The target is a nuclear transport factor 2 family protein from Mycobacterium sp.

Target sequence: MTDLAGSMGKLLAMWMDRDPQSRRSSIETYLAPDVEFRSPFGQARGYDELEKYSDFLQGKYPGTGFFVDGPVQVIGDYVRLPFVLKEHDGSTVATGQDFLRLAADGRAELMYAFFDE

Starting antibody Fv, numbered sequentially along each chain: VH: DVQLQESGPSLVKPSQTLSLTCSVTGDLSSVHLVSWIRKFPGNRLEYMGYVRIEGGTKYNPSLKSRISITRDTSKNQYYLDLNSVTTEDTATYYCANSDLDYWGQGTLVTVSA VL: DIVLTQSPATLSVTPGNSVSLSCRASQSIGVSLHWYQQKSHESPRLLIKYSYVLESGIPSRFRGRGRGTRFRLSINSVETEDFGMYFCQQDYIFPYTFGGGTKLEIK

Computed backbone of the complex, before any changes:
């Protein structure tokens, strides 16, 4: 596997990926088939529901992307992933952190997103 | 389903402010922002800008000094103000949701002395 | 601003025949290109999102393809309800822009 920060960056990038085929490929690469995802805006279980949540985010925040925003911290199988949501011009829309649990194959099986106020 | 409907005057004099209202009904949980688009004579479409439900706006730079998009979430209404209009602002004006998959019926505004 | 150039400006076709409409972007926009139909006295109707994804309720005779700067909309076996204007639109970079349109008319 590549560097963890690089992998987490690619995971975050799937949310706003405008190409549905590329997005599905990224989802399958970085998340387990039975992944549980939760955020303040909703929840998703498995790939089909993750795609629907991504569609929701893209409608809510057009022209934006998620990026790693600081050190990625690891304790055992758990990852704390700081993120920033930016517009194309670089201005910040939101910040937060993801909490992940990784399966043995390195794909995320649990992902909770916490947005800063 | 989301329904949008434009309302306002059909005739505005040059140098005045064009003011339109977009009323939104239906599944409001799917509406995150409202866009304004206009269609000129000759079939040219221009994306004018949007307002998010939270109040943030983004305006086409070609209009930035003249345009204001606001909203009243308690009424589910979204407002377009275009200042200092000229005959070149004659167009059919539409409001639409964020994905541009639901559009109002459009309202023709003529700018004429 | 990203310029979308649609060609041809007008396309005359006999119902039952197939057509292809072109949209060219002045710079790469990935797949952030969407197609709309507008009939006289109606609002634009979204046909295809992200270059190739058919919108729910749109007949399968409509098909989109392309990536980067070159995009096409195909209509297999044109029906009488298909006549009207067709616009491409990009939302890759703000301000979002539309093409100049292709008028599909009966031959």
């Amino acid at each position: 596997m590549t560097d963890l920060a690089g992998s987490m960056g690619k995971l975050l990038a799937m949310w706003m990926d405008r190409d549905p085929q590329s997005r599905r490929s990224s989802i399958e690469t970085y998340l387990a088939p039975d992944v549980e995802f939760r955020s303040p805006f909703g929840q998703a279980r498995g790939y089909d529901e993750l795609e629907k949540y991504s569609d929701f985010l893209q409608g809510k925040y057009p022209g934006t992307g998620f990026f790693v925003d600081g050190p990625v911290q690891v304790i055992g199988d758990y990852v704390r992933l700081p993120f920033v949501l930016k517009e194309h011009d670089g201005s910040t829309v939101a910040t937060g952190q993801d909490f992940l649990r990784l399966a043995a194959d390195g794909r995320a099986e649990l992902m909770y997103a916490f947005f800063d106020e | 389903d989301v329904q949008l409907q434009e309302s306002g005057p059909s005739l505005v004099k040059p140098s005045q402010t064009l003011s339109l209202t977009c009323s939104v009904t239906g599944d409001l949980s799917s509406v995150h922002l409202v866009s304004w688009i206009r269609k000129f004579p000759g079939n040219r479409l221009e994306y004018m800008g949007y307002v998010r439900i939270e109040g943030g706006t983004k305006y086409n730079p070609s209009l930035k000094s003249r345009i204001s998009i606001t909203r009243d979430t308690s009424k589910n209404q979204y407002y377009l103000d275009l200042n200092s209009v000229t005959t070149e602002d004659t167009a059919t004006y539409y409001c639409a949701n964020s994905d541009l998959d639901y559009w109002g019926q459009g309202t023709l505004v003529t700018v004429s002395a | 601003d990203i310029v979308l150039t649609q060609s041809p400006a007008t396309l005359s076709v006999t119902p039952g025949n197939s057509v292809s409409l072109s949209c060219r972007a002045s710079q790469s926009i990935g797949v952030s290109l969407h197609w709309y139909q507008q009939k006289s006295h109606e609002s634009p109707r979204l046909l295809i999102k992200y270059s190739y994804v058919l919108e729910s309720g749109i007949p399968s005779r409509f098909r989109g393809r392309g990536r980067g700067t070159r995009f096409r909309l195909s209509i297999n076996s044109v029906e009488t309800e298909d006549f009207g204007m067709y616009f491409c639109q990009q939302d890759y970079i703000f301000p979002y822009t539309f093409g100049g349109g292709t008028k599909l008319e009966i031959k």

All structures and outcomes here are computed predictions, and none has been tested by experiment.

Is light-chain G30D predicted to strengthen or weaken binding to the target? It is predicted to strengthen it. The starting design has no reliable placement on the target, while this variant does. Yet the new aspartate in CDR-L1 makes no lasting contact, so any benefit is presumably indirect, perhaps through loop shape or charge. The variant becomes the template, the best design so far, on which the next step builds.

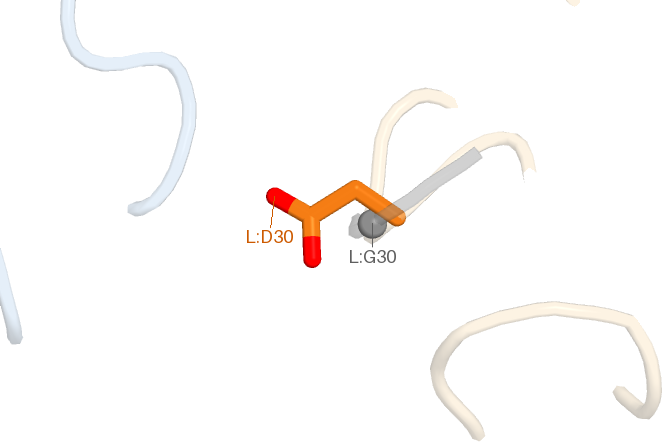
Light-chain G30D, with the old side chain in gray and the new one in orange; target residues, blue in these close-ups, are too distant to appear here. The close-ups each come from a single predicted structure, whose polar contacts are dashed; a bond that most other predictions lack is treated as absent in the text.

Is heavy-chain K58H + light-chain S32D likely to gain or lose affinity? It is likely to lose a great deal. In the template, heavy-chain K58 in CDR-H2 lies against the target's E87 and forms a salt bridge with it, while light-chain S32 in CDR-L1 hydrogen-bonds to the target's R18. The variant can no longer be placed with confidence. Histidine is shorter than lysine and mostly uncharged, making it a poor partner for glutamate, but this step alone cannot separate the two replacements.

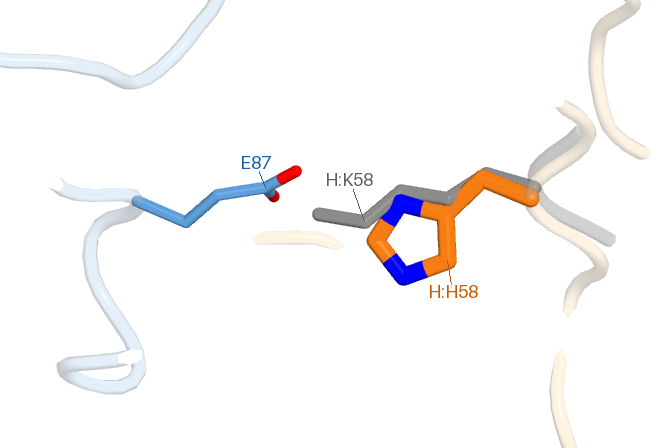
Heavy-chain K58H, shown with the target's E87.

Might heavy-chain L100F + light-chain D30G make this a weaker binder? Yes, a far weaker one is predicted. Neither heavy-chain L100 in CDR-H3 nor light-chain D30 has a steady contact to lose, yet the pose becomes uncertain. Restoring the glycine undoes the earlier gain, which may be explanation enough, and the effect of the bulkier phenylalanine remains unknown.

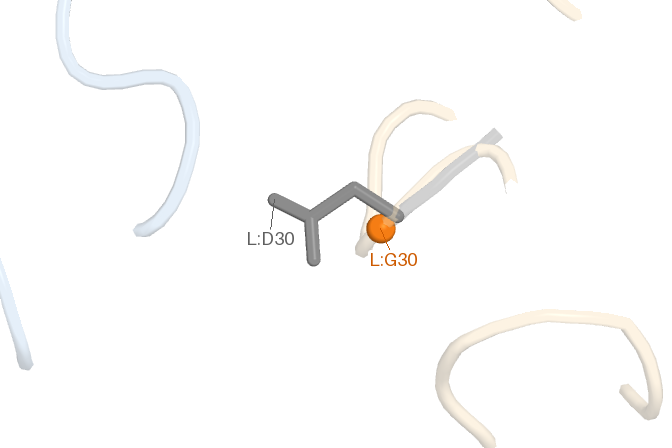
Light-chain D30G, with no target residue near enough to draw.

How would light-chain Y92F change engagement with the target? Predicted engagement is essentially unchanged. Light-chain Y92 in CDR-L3 rests against the target's H88. Phenylalanine, which lacks only the hydroxyl, does not hold that contact, but the loss appears to cost little. The template keeps its tyrosine.

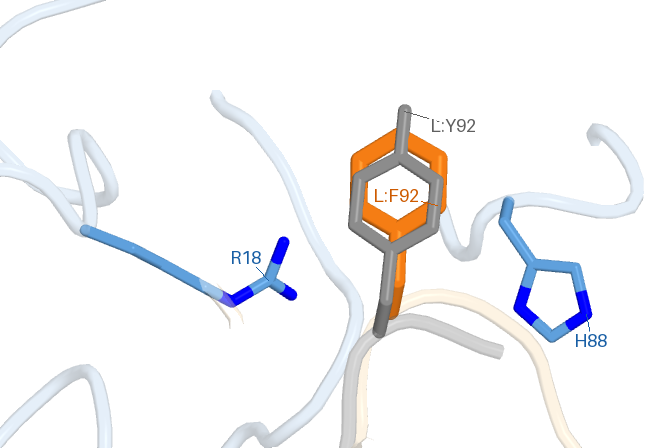
Light-chain Y92F, shown with the target's R18 and H88.

Does light-chain Y92G reduce binding? No, modelled binding holds. Glycine removes the whole side chain, and the contact with the target's H88 goes too. Together with the phenylalanine result, this suggests that the ring contributes little here. The template stays as it is.

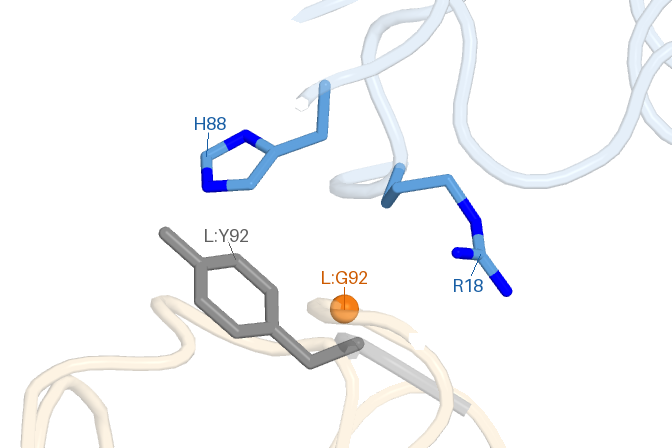
Light-chain Y92G, shown with the target's R18 and H88.

Is light-chain D30G + S51G likely to strengthen binding? No, it probably weakens it. Neither light-chain D30 nor S51, in CDR-L2, touches the target consistently, so lost contacts do not explain why the pose turns doubtful. The added glycines may loosen the loops, and this is another unfavorable variant that gives up the aspartate at position 30.

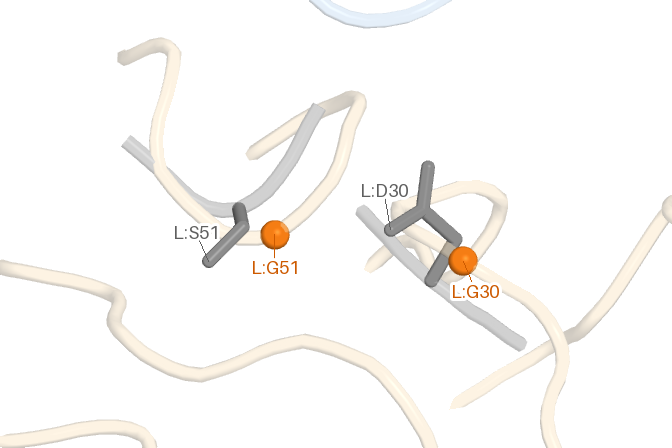
Light-chain D30G + S51G, with no target residue near enough to draw.

Is light-chain D91N predicted to strengthen or weaken binding? It is predicted to weaken it sharply. Light-chain D91 in CDR-L3 holds the target's R18 through a salt bridge and a backbone hydrogen bond. Asparagine has almost the same shape but no charge, and with it no dependable pose emerges. The likely lesson is that this template needs negative charge near that arginine.

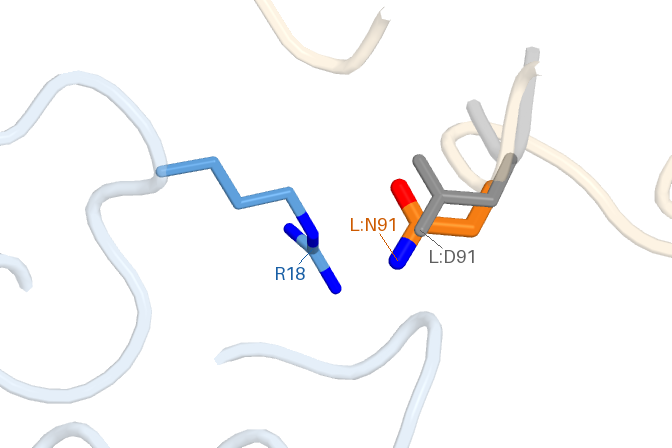
Light-chain D91N, shown with the target's R18.

Is heavy-chain E54Y + S98K likely to gain or lose affinity? A large loss is likely. Heavy-chain E54 in CDR-H2 forms a salt bridge with the target's K60, and heavy-chain S98 in CDR-H3 grazes the target's G59, both in a helix. The variant has no settled placement. Tyrosine cannot supply the negative charge, and the new lysine brings a long, positive side chain close to the target's own lysine, so either could be responsible.

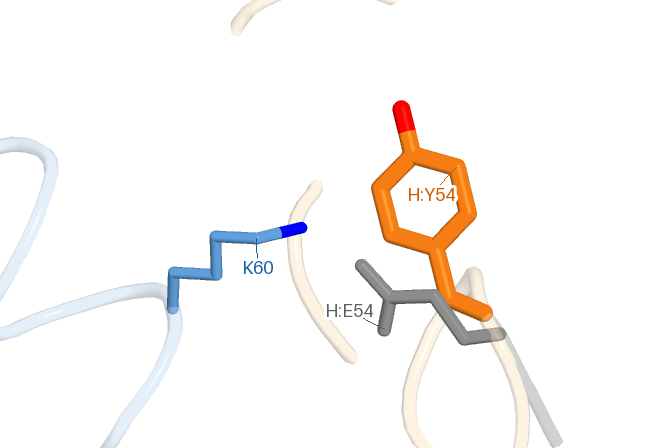
Heavy-chain E54Y, with the variant laid onto the earlier design's pose and the target's K60 drawn.

Might light-chain S32L make this a weaker binder? Yes, much weaker, according to the prediction. The serine's hydrogen bond to the target's R18 is impossible for leucine, and confidence in the pose disappears. A bulky, greasy side chain is probably a poor neighbor for the arginine's charged tip.

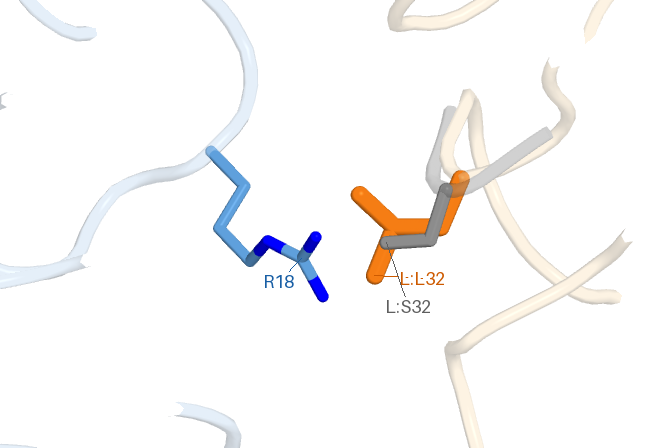
Light-chain S32L, shown with the target's R18.

How would light-chain Y96V change engagement? It greatly weakens predicted engagement. Light-chain Y96 in CDR-L3 only brushes the target's P62, yet the valine variant cannot be positioned reliably. So light a contact hardly accounts for the loss. Perhaps the large ring also supports the binding surface where the antibody's chains meet.

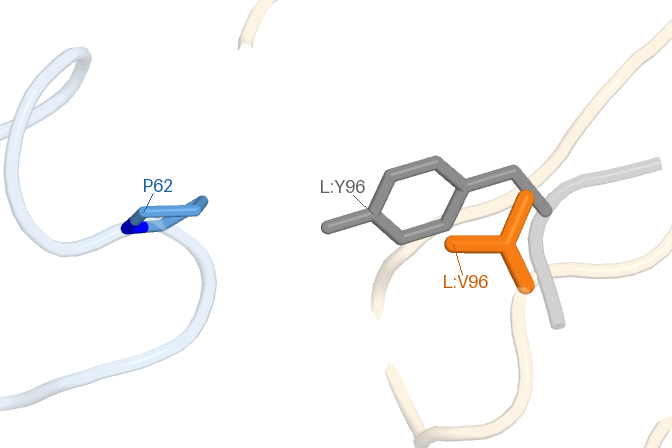
Light-chain Y96V, shown with the target's P62.

Does heavy-chain R52K reduce binding? No, predicted binding holds steady. Heavy-chain R52 in CDR-H2 hydrogen-bonds to the backbone of the target's K60, and lysine makes the same bond. Either long, positive donor seems able to do the job, and the template retains arginine.

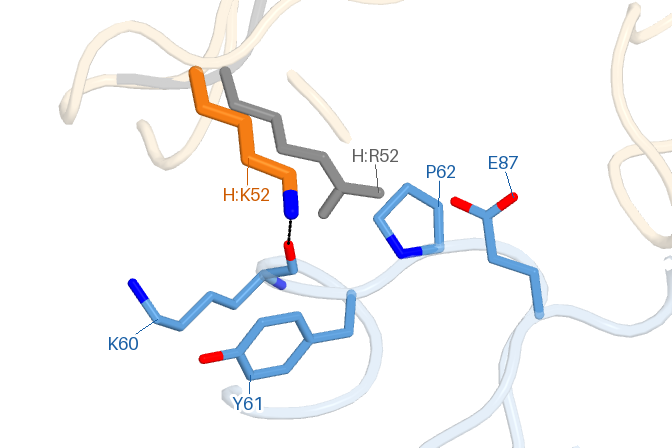
Heavy-chain R52K, shown with the target's K60, Y61, P62 and E87.

Is light-chain Y50F + Y92P likely to strengthen binding? No, it probably weakens it. Light-chain Y50 in CDR-L2 sits against the target's R18 and P20, and light-chain Y92 against its H88. With both replaced, the pose is unreliable. Position 92 has tolerated phenylalanine and glycine, but proline also constrains the backbone and could distort the loop. The missing hydroxyl at position 50 is another possible cause.

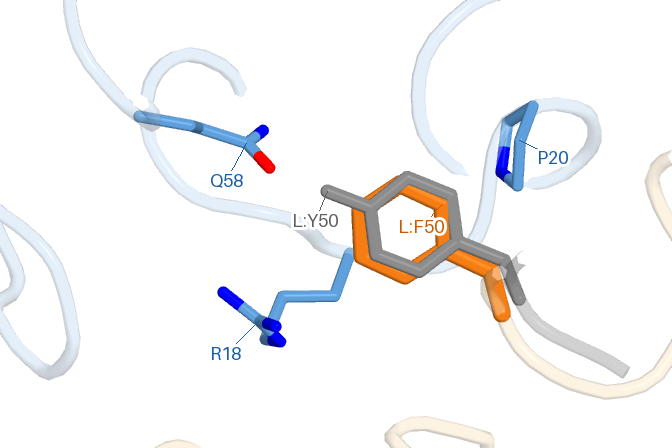
Light-chain Y50F, shown with the target's R18, P20 and Q58.

Is light-chain S32D on its own predicted to strengthen or weaken binding? It is predicted to strengthen it greatly, and it joins G30D in the template. The serine's hydrogen bond gives way to light contacts between the aspartate and the target's R18 and H88. Light-chain D91 loses its salt bridge and hydrogen bond to that arginine, while light-chain Y96 settles against the target's P62.

These contacts alone do not explain so large a gain. Extra negative charge near the arginine may suit the site and let the interface shift into a better fit. The result also points to heavy-chain K58H as the harmful member of the earlier pair.

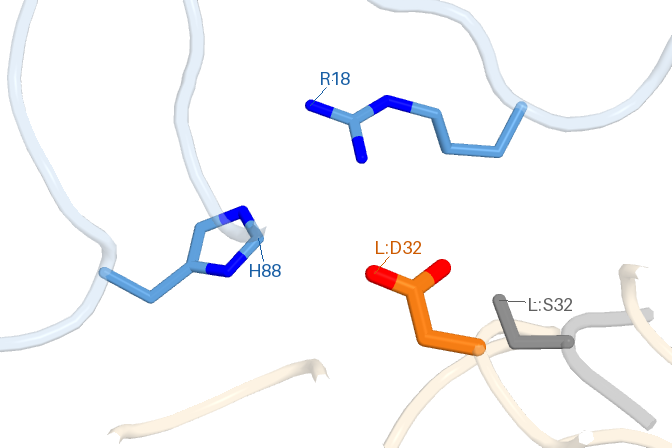
Light-chain S32D, shown with the target's R18 and H88.

Is heavy-chain Y50L + D99N likely to gain or lose affinity? It is likely to gain, and both replacements enter the template. Heavy-chain Y50 in CDR-H2 skims the target's E87, whereas leucine makes no steady contact. At heavy-chain position 99 in CDR-H3, asparagine brushes the target's G59 just as aspartate does.

Elsewhere, light-chain D91 now nestles against the target's P62. Heavy-chain H32 loses its contact with the target's G59, and light-chain Y92 loses a backbone hydrogen bond to the target's H88. Less bulk or less charge may let the binder reseat, though neither replacement can be credited alone.

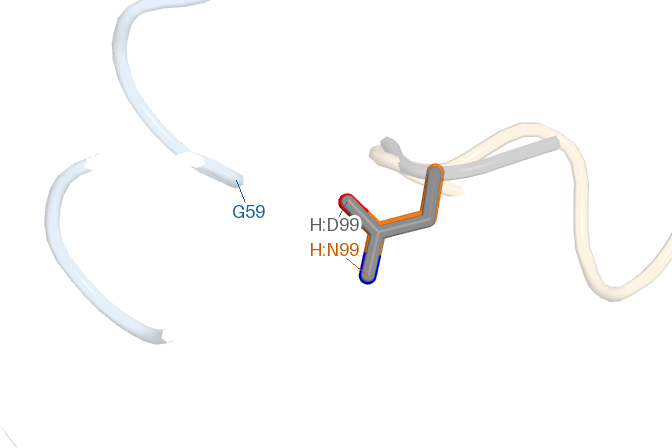
Heavy-chain D99N, shown with the target's G59.

Might heavy-chain H32F make this a weaker binder? Not weaker, just about equivalent in the prediction. Heavy-chain H32 in CDR-H1 leans on the target's F56 and K60. Phenylalanine keeps those contacts and adds the target's G59, with no evident benefit. A flat ring of either kind seems to suit this helix, and histidine stays.

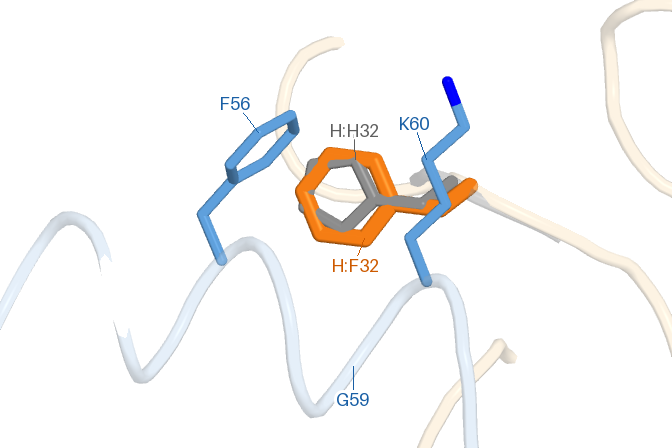
Heavy-chain H32F, shown with the target's F56, G59 and K60.

How would heavy-chain S98T + light-chain Y96F change engagement? It strengthens predicted engagement, and the pair is carried into the template. With its extra methyl group, threonine fits snugly against the target's G59, which serine only grazes. Phenylalanine gives up the tyrosine's hydrogen bond to the backbone of the target's P62 but stays in contact with that proline.

Heavy-chain L33 also gains contact with the target's K60, and light-chain Y92 recovers its backbone hydrogen bond to the target's H88. Closer packing may explain the gain, though each replacement's share is unknown. Set beside the valine result, this suggests that light-chain position 96 needs its ring more than its hydroxyl.

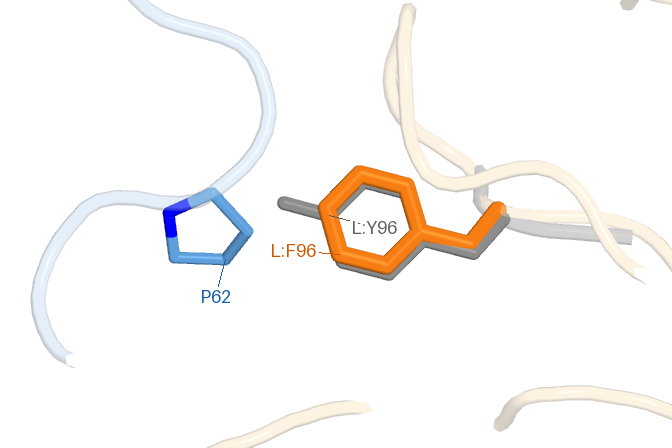
Light-chain Y96F, shown with the target's P62.

Does light-chain Y50D + D91N reduce binding? Yes, it reduces predicted binding. The aspartate at position 50 keeps the tyrosine's contact with the target's R18 and adds a salt bridge, and light-chain D32 now presses against that arginine and pairs with its charge too. Light-chain N91 keeps the backbone-to-backbone hydrogen bond with the target's G63 but loses the aspartate's contact with its P62. The new salt bridges evidently do not make up for what is lost, whether that is the ring at position 50, the charge and fit at position 91, or both.

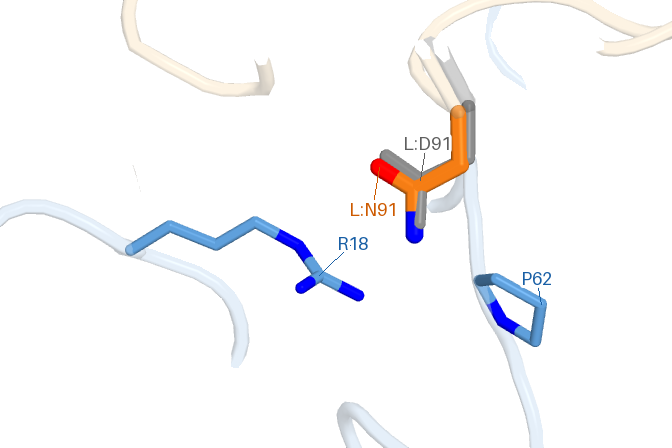
Light-chain D91N, shown with the target's R18 and P62.

The best design overall is therefore the template carrying heavy-chain Y50L + S98T + D99N and light-chain G30D + S32D + Y96F. It has a confidently modelled interface and is predicted to bind far better than the starting design.

Final sequence: VH: DVQLQESGPSLVKPSQTLSLTCSVTGDLSSVHLVSWIRKFPGNRLEYMGLVRIEGGTKYNPSLKSRISITRDTSKNQYYLDLNSVTTEDTATYYCANTNLDYWGQGTLVTVSA VL: DIVLTQSPATLSVTPGNSVSLSCRASQSIDVDLHWYQQKSHESPRLLIKYSYVLESGIPSRFRGRGRGTRFRLSINSVETEDFGMYFCQQDYIFPFTFGGGTKLEIK

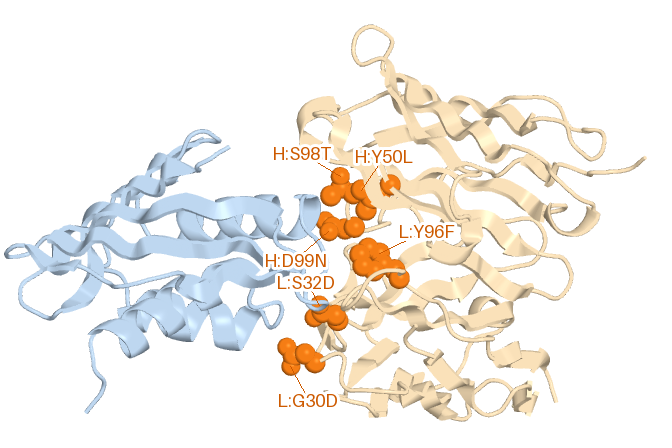
The final complex, with the target in pale blue, the binder in pale orange and the side chains that differ from the start as orange spheres.

For this target, the predictions favor close packing around the F56 to P62 stretch, flanked by matched charges. The heavy chain covers the target's helix with a ring at position 32, leucine at 33 and compact threonine at 98. Heavy-chain R52 or lysine bonds to the backbone of the target's K60, while heavy-chain E54 pairs with that residue's charge and heavy-chain K58 with the target's E87. In the loop that follows, the target's P62 is met by light-chain D91 and an aromatic ring at light-chain position 96.

Around the target's R18 to P20, the favored light chain has aspartates at 30 and 32, even though position 30 shows no direct contact. Its V31, Y50 and V53 provide packing, and its Y52 and framework R67 make polar contacts with the target's D19, although of these only Y50 was varied. Light-chain Y92 and I93 meet the target's H88, where the tyrosine ring proved dispensable in an earlier template.

The predictions argue against leucine at light-chain 32, asparagine at light-chain 91 and valine at light-chain 96. With less certainty, because the replacements came in pairs, they also argue against giving up the charges at heavy-chain 54 and 58 or the tyrosine at light-chain 50. Extra salt bridges to the target's R18 do not by themselves guarantee better predicted binding.